Student: How can a binder cover a greasy patch while also suiting the charged side chains around it? That is the problem on this response regulator transcription factor from Sphingobacterium, where leucine, isoleucine and alanine lie among arginine, lysine and aspartate.

The target is: MEKVNIAIISNVRKLRCAYRILFDQDAQSPARIVLEGPSIETFGGKIDSLGKIDFLFLDYRLVLNNTALFFSLLNDYFPRTPIFLIVDKQHFKEAQRCTNYIKAFLSTDLHPAQLFSSIRETAKCHSYF

The starting design, an 80-residue minibinder, is: NESDESIEQFLKLFEEDDDDEDEDILNFALKIFLSAISKLENNKELIKKSIKIAEKLLKKASGNAKKIIREILSVLRRKA

Predicted starting complex, target first:
Amino acid sequence: MEKVNIAIISNVRKLRCAYRILFDQDAQSPARIVLEGPSIETFGGKIDSLGKIDFLFLDYRLVLNNTALFFSLLNDYFPRTPIFLIVDKQHFKEAQRCTNYIKAFLSTDLHPAQLFSSIRETAKCHSYF
Amino acid sequence: NESDESIEQFLKLFEEDDDDEDEDILNFALKIFLSAISKLENNKELIKKSIKIAEKLLKKASGNAKKIIREILSVLRRKA
């Protein structure tokens, strides 16, 4: 089964590392992290050389102050790319302002099996026409 | 081994500094780390390093993080 390519944007190093380990440790994982960094600007020179990015994992911390502007900029870098917004339980209410810009929320409480299922389901629907 | 390399990078992040992080983010990272070290075999140096780092983390931990770190240590010590 071909893995989906994920870009992750988060200023929290431990969060990026945790997702990389999660996908790397399981041969049956539906995904791999092919691009990661603390900000959109990190990717300016790399996007063309890395090929297609299937999904974007985005840390909610990056978008709360200027939500509409940030998602507009993000769309310039990753047009028509499904966005999953990483959020912890304590900040889920605040992150609700992002609902119309994203495919789904990713809770930090989410069990790995549920995450893998969500990725597979989204990949199937995304290619379905 | 890509998994071992990822674990070493994660340990380095834990060792460097404790930033103020949301408890839920820390718990998520620790749960993933627990899963990864549970599969760790035949790398005695990485096991030993992981124990040292986990022991340091335990001293600073509170709440649910402390519980997860205790489980991490239990697993690692059985492998040592």

Tutor: All the structures and binding effects we discuss are computed, not measured. The binder's first helix lays Phe10 against target Cys17, Ala18 and Ile21. Its second sets Phe28 and Ile32 on the patch around target Leu15, Ala18 and Leu22. The acidic loop between them faces target Arg13, Lys14 and Arg61.

Student: What does S6A+E16A+I32V do to the binder?

Tutor: The predicted effect is neutral, so the start remains the best design so far. Binder Ala6 still touches target Ile21 but cannot hydrogen-bond to target Asp24, and Ala16 gives up the salt bridge to target Arg13. The smaller Val32 keeps isoleucine's target partners, Ala18, Ile21 and Leu22.

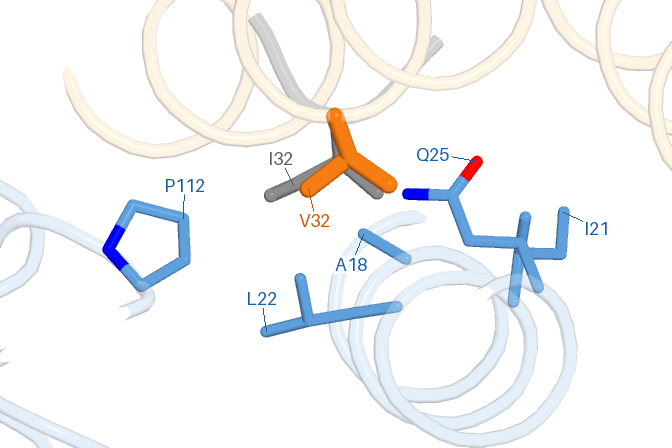
I32V near target Ala18, Ile21 and Leu22, with the old side chain gray, the new one orange and target residues blue. The close-ups each come from a single predicted structure, whose polar contacts are dashed; the text follows the consensus of the predictions, so the two can differ.

Student: What about E16D, in the loop?

Tutor: It is computed to be neutral and is not kept. Aspartate has the same charge but a shorter reach, and the salt bridge to target Arg13 disappears. That bridge seems to contribute little.

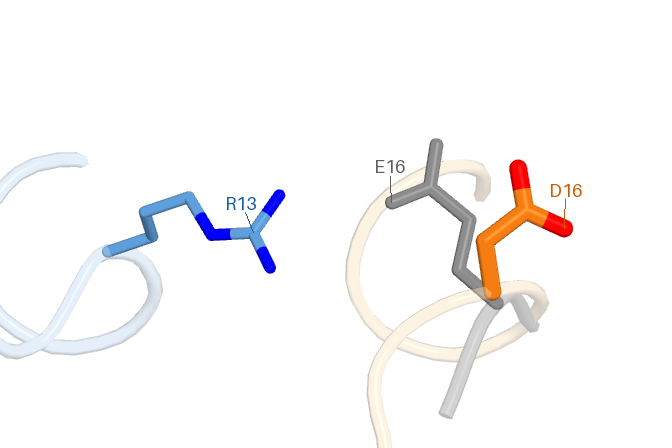
E16D beside target Arg13.

Student: And S6T+F14W+D17E?

Tutor: Predicted binding is about the same, and none is carried forward. Binder Thr6 retains serine's contacts and adds target Arg20, Trp14 rests on target Lys14 as phenylalanine did, and Glu17 forms a salt bridge with target Arg13. Extra contacts need not make a better design.

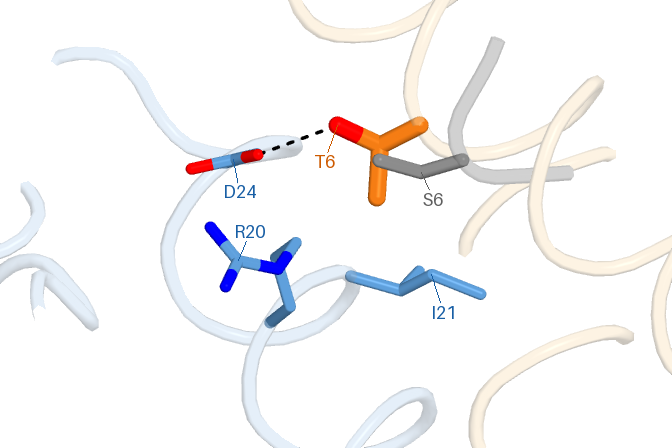
S6T with target Arg20, Ile21 and Asp24.

Student: How does E16Q fare?

Tutor: Its predicted effect is neutral. The uncharged amide hydrogen-bonds to target Arg13 in place of the salt bridge, again suggesting that binder position 16 needs no charge. Glu16 stays.

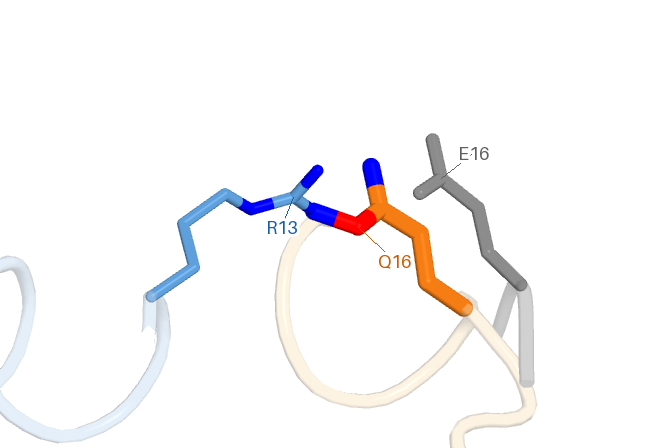
E16Q beside target Arg13.

Student: What happens with E21V+I32Y+A36L?

Tutor: This variant is computed to be strongly unfavorable and is dropped. Previously, binder Glu21 paired with target Lys14, Ile32 sat on the hydrophobic patch, and Ala36 made a backbone hydrogen bond to target Gln25. Now the binder cannot be placed reliably, so there are no new contacts to interpret. Tyrosine and leucine may crowd the second helix's binding face, but no single replacement can be blamed.

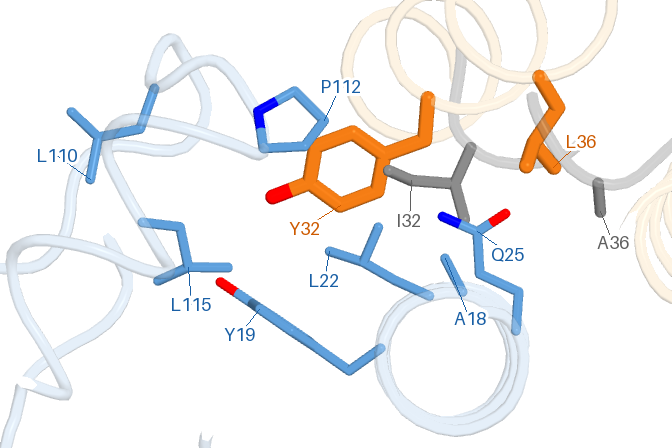
I32Y+A36L with target Ala18, Tyr19, Leu22 and Gln25.

Student: And I25V+F28Q+I32V, all on the second helix?

Tutor: The computed effect is neutral, so nothing is adopted. The binder shifts, however. Its Phe28 lay against target Leu15, Ala18, Tyr19 and Thr108, whereas Gln28 hydrogen-bonds to target Arg61 and Asp88. Binder Val32 takes over the ring's former site, and Val25 meets target Val12 instead of Leu15 and Arg61. This rearrangement may compensate for the missing ring.

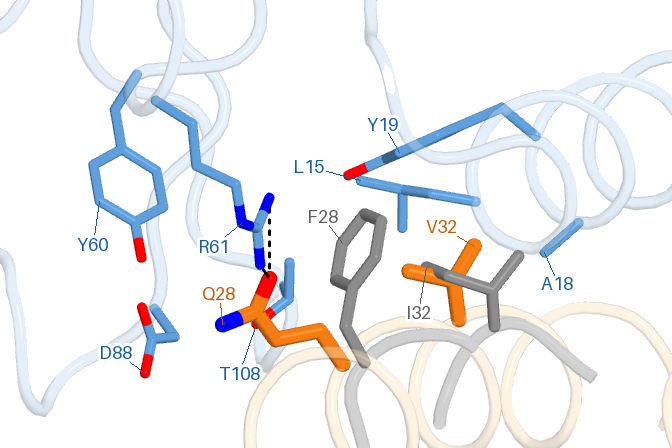
F28Q+I32V, with the old binder laid onto the new pose, near target Leu15, Tyr19, Arg61 and Asp88.

Student: What does S6A do alone?

Tutor: It leaves predicted binding essentially unchanged, and Ser6 stays. Alanine keeps the contact with target Ile21 and loses the hydrogen bond to target Asp24. Water may serve that carboxylate about as well as serine does.

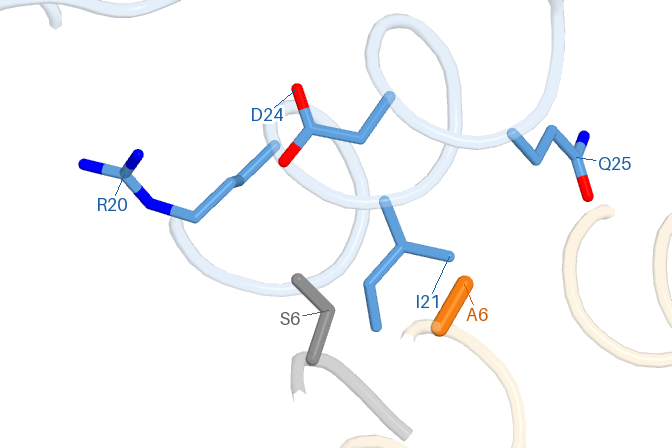
S6A near target Ile21 and Asp24.

Student: And D17E alone?

Tutor: That too is computed to be neutral and is set aside. Binder Asp17 only grazes target Lys14, and Glu17 finds no lasting partner. Its earlier bridge to target Arg13 does not recur here.

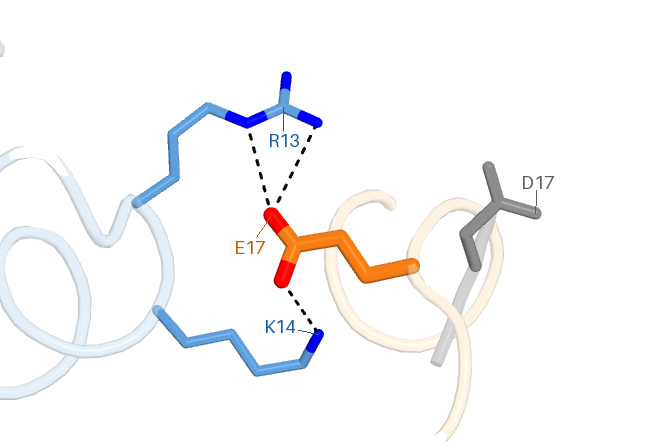
D17E near target Arg13 and Lys14.

Student: What comes of S3W+F14Y+D24S?

Tutor: The predicted effect is negative, so the start stands. Binder Trp3 lies against target Gln25, which serine hardly reached, and Tyr14 stays on target Lys14. Ser24 still touches target Asp88, without the former like charge. These changes look harmless or helpful, so the contacts do not explain the loss.

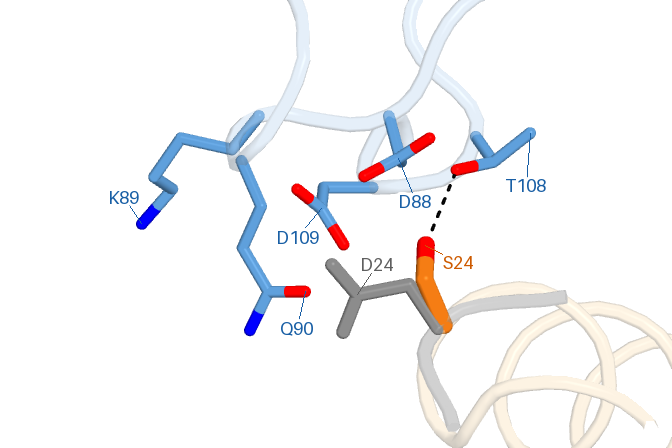
D24S near target Asp88, Lys89 and Thr108.

Student: What about S3F?

Tutor: It is computed to be strongly favorable, and this variant becomes the best design so far. Near the beginning of the first helix, Phe3 rests on target Gln25, which Ser3 only brushed. Elsewhere, binder Ile25 trades target Leu15 for Val12, and Ala29 meets target Lys14. The ring plausibly buries surface at the edge of the site. Tryptophan reached the same glutamine, so either it fits less well or its companion replacements masked a benefit.

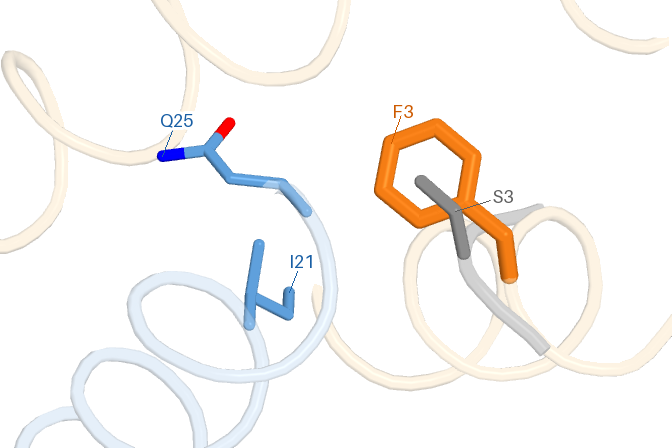
S3F with target Ile21 and Gln25.

Student: With Phe3 in place, what does E16A+I25V+S35F do?

Tutor: The combination is computed to be unfavorable and is discarded. Binder Ala16 loses the bridge to target Arg13, and Val25 touches target Lys14 instead of Arg61. On the second helix, Phe35 exchanges serine's hydrogen bond to target Gln25 for packing against target Leu22, Gln25, Pro112 and Phe116. This variant alone cannot tell us which change matters.

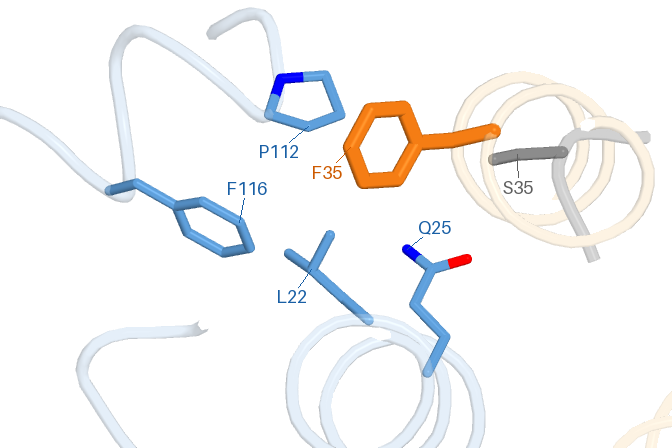
S35F among target Leu22, Gln25, Pro112 and Phe116.

Student: And E2L?

Tutor: The predicted effect is neutral, and Glu2 is retained. Neither side chain makes lasting contact with the target from this end of the first helix.

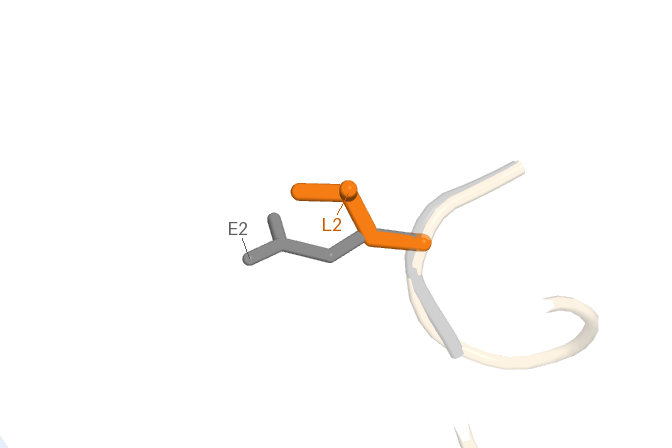
E2L, with no target residue close enough to be drawn.

Student: What does S35F do by itself?

Tutor: Its predicted effect is negative, so Ser35 stays. The ring reaches target Leu22 and Pro112, but target Gln25 loses its hydrogen bonds to binder Ser35 and Ala36, and binder Ile32 leaves target Ile21. New salt bridges, from binder Lys31 and Lys39 to target Asp109 and Asp26 respectively, apparently do not compensate. A small polar side chain seems to suit this spot better than a bulky one.

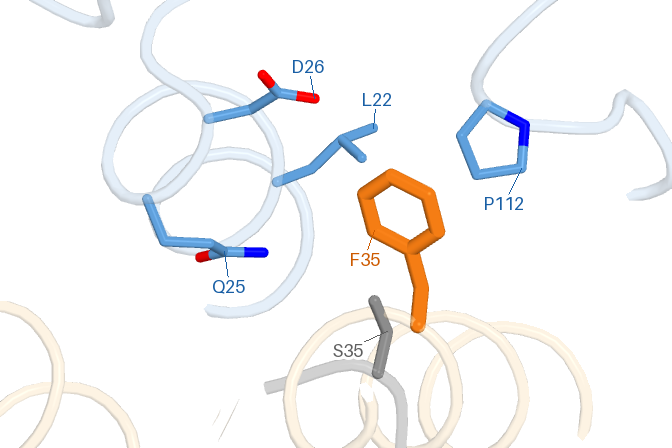
S35F near target Leu22, Gln25, Asp26 and Pro112.

Student: How about E21A+D24A+S74K?

Tutor: The predicted effect is positive, and all three join Phe3 in the best design so far. Binder Ala21 gives up the salt bridge to target Lys14, while Ala24 touches target Asp88 without setting a negative charge beside it. Binder Leu13 gains a backbone hydrogen bond to target Lys14, Asp20 meets target Val12, and Ile25 regains target Leu15. Lys74, on the fourth helix, has no stable target partner.

Reduced repulsion is a reasonable inference, but none of these replacements is isolated, and D24S removed the same charge in an unfavorable variant.

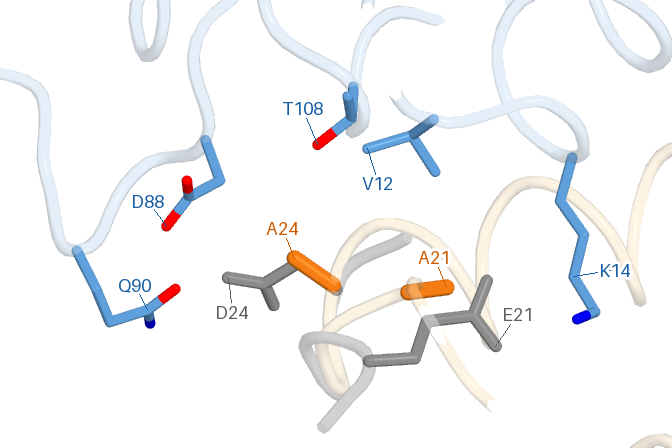
E21A+D24A near target Val12, Lys14 and Asp88.

Student: From there, what does S6G+K31R+S35F give?

Tutor: It is computed to be unfavorable and is not adopted. Binder Gly6 nearly loses contact with target Ile21, and glycine also tends to destabilize helices. Unlike the lysine it replaces, Arg31 engages target Asp109 and the backbone of Thr108. Phe35 again sacrifices the hydrogen bond to target Gln25, and binder Lys39 lets go of that residue's backbone. S35F is a likely contributor, given its effect alone.

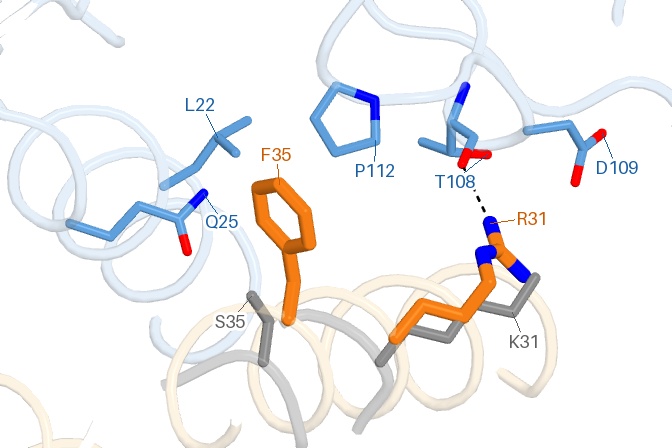
K31R+S35F with target Leu22, Gln25, Thr108, Asp109 and Pro112.

Student: And F14H+D22F+A24Y?

Tutor: The predicted effect is strongly negative, and the variant is rejected. Binder His14 stays on target Lys14, Phe22 touches target Arg61 but cannot form aspartate's salt bridge, and Tyr24 extends across target Asp88 and Thr108. Binder Phe10 loses target Ala18, Leu13 loses its backbone hydrogen bond, and Asp20 leaves target Val12. Large rings in and beside the loop may disturb how the binder sits, though their separate effects are unknown.

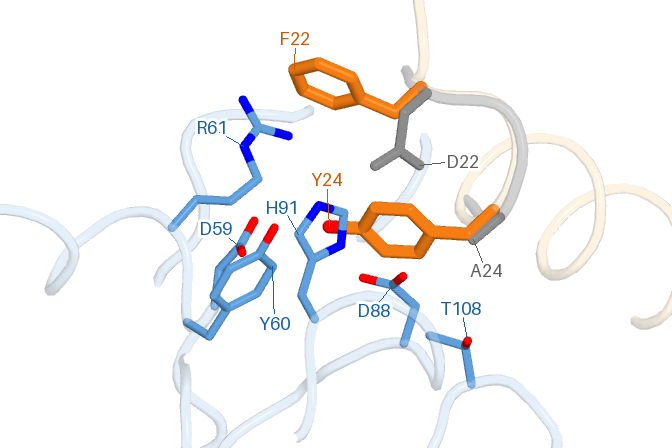
D22F+A24Y near target Arg61, Asp88 and Thr108.

Student: Which design is best overall?

Tutor: The one carrying S3F+E21A+D24A+S74K. It is computed to be far more favorable than the start, with a confidently predicted interface.

Its sequence is: NEFDESIEQFLKLFEEDDDDADEAILNFALKIFLSAISKLENNKELIKKSIKIAEKLLKKASGNAKKIIREILKVLRRKA

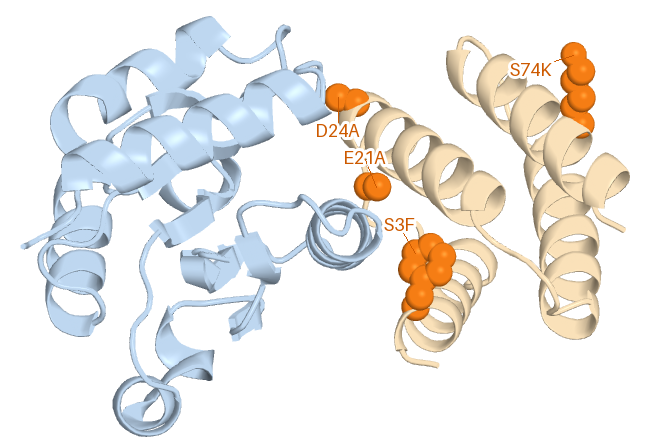
The whole final complex, with the target pale blue, the binder pale orange and the side chains that differ from the start as orange spheres.

Student: So what does this target want from a binder?

Tutor: The predictions favor a hydrophobic face, here binder Phe10, Leu13, Ile25, Phe28 and Ile32, over the target helix running through Lys14, Ala18 and Leu22. That face has some latitude: valine is tolerated at position 32, as is glutamine at 28 in a shifted pose. The clearest gain comes from phenylalanine at binder position 3, against target Gln25, while a small, hydrogen-bonding Ser35 meets the same glutamine along with Ala36 and Lys39.

Around the loop, the favored design keeps binder Asp22 paired with target Arg61 and has alanines at 21 and 24, the latter beside target Asp88, although these are supported only as a set with Lys74. Binder positions 2, 16 and 17 appear permissive, and position 6 accepts alanine or threonine.

The predictions argue against phenylalanine at 35, and against the combinations that put bulky side chains at 32 and 36 or at 22 and 24. An added contact is best judged together with the contacts it displaces.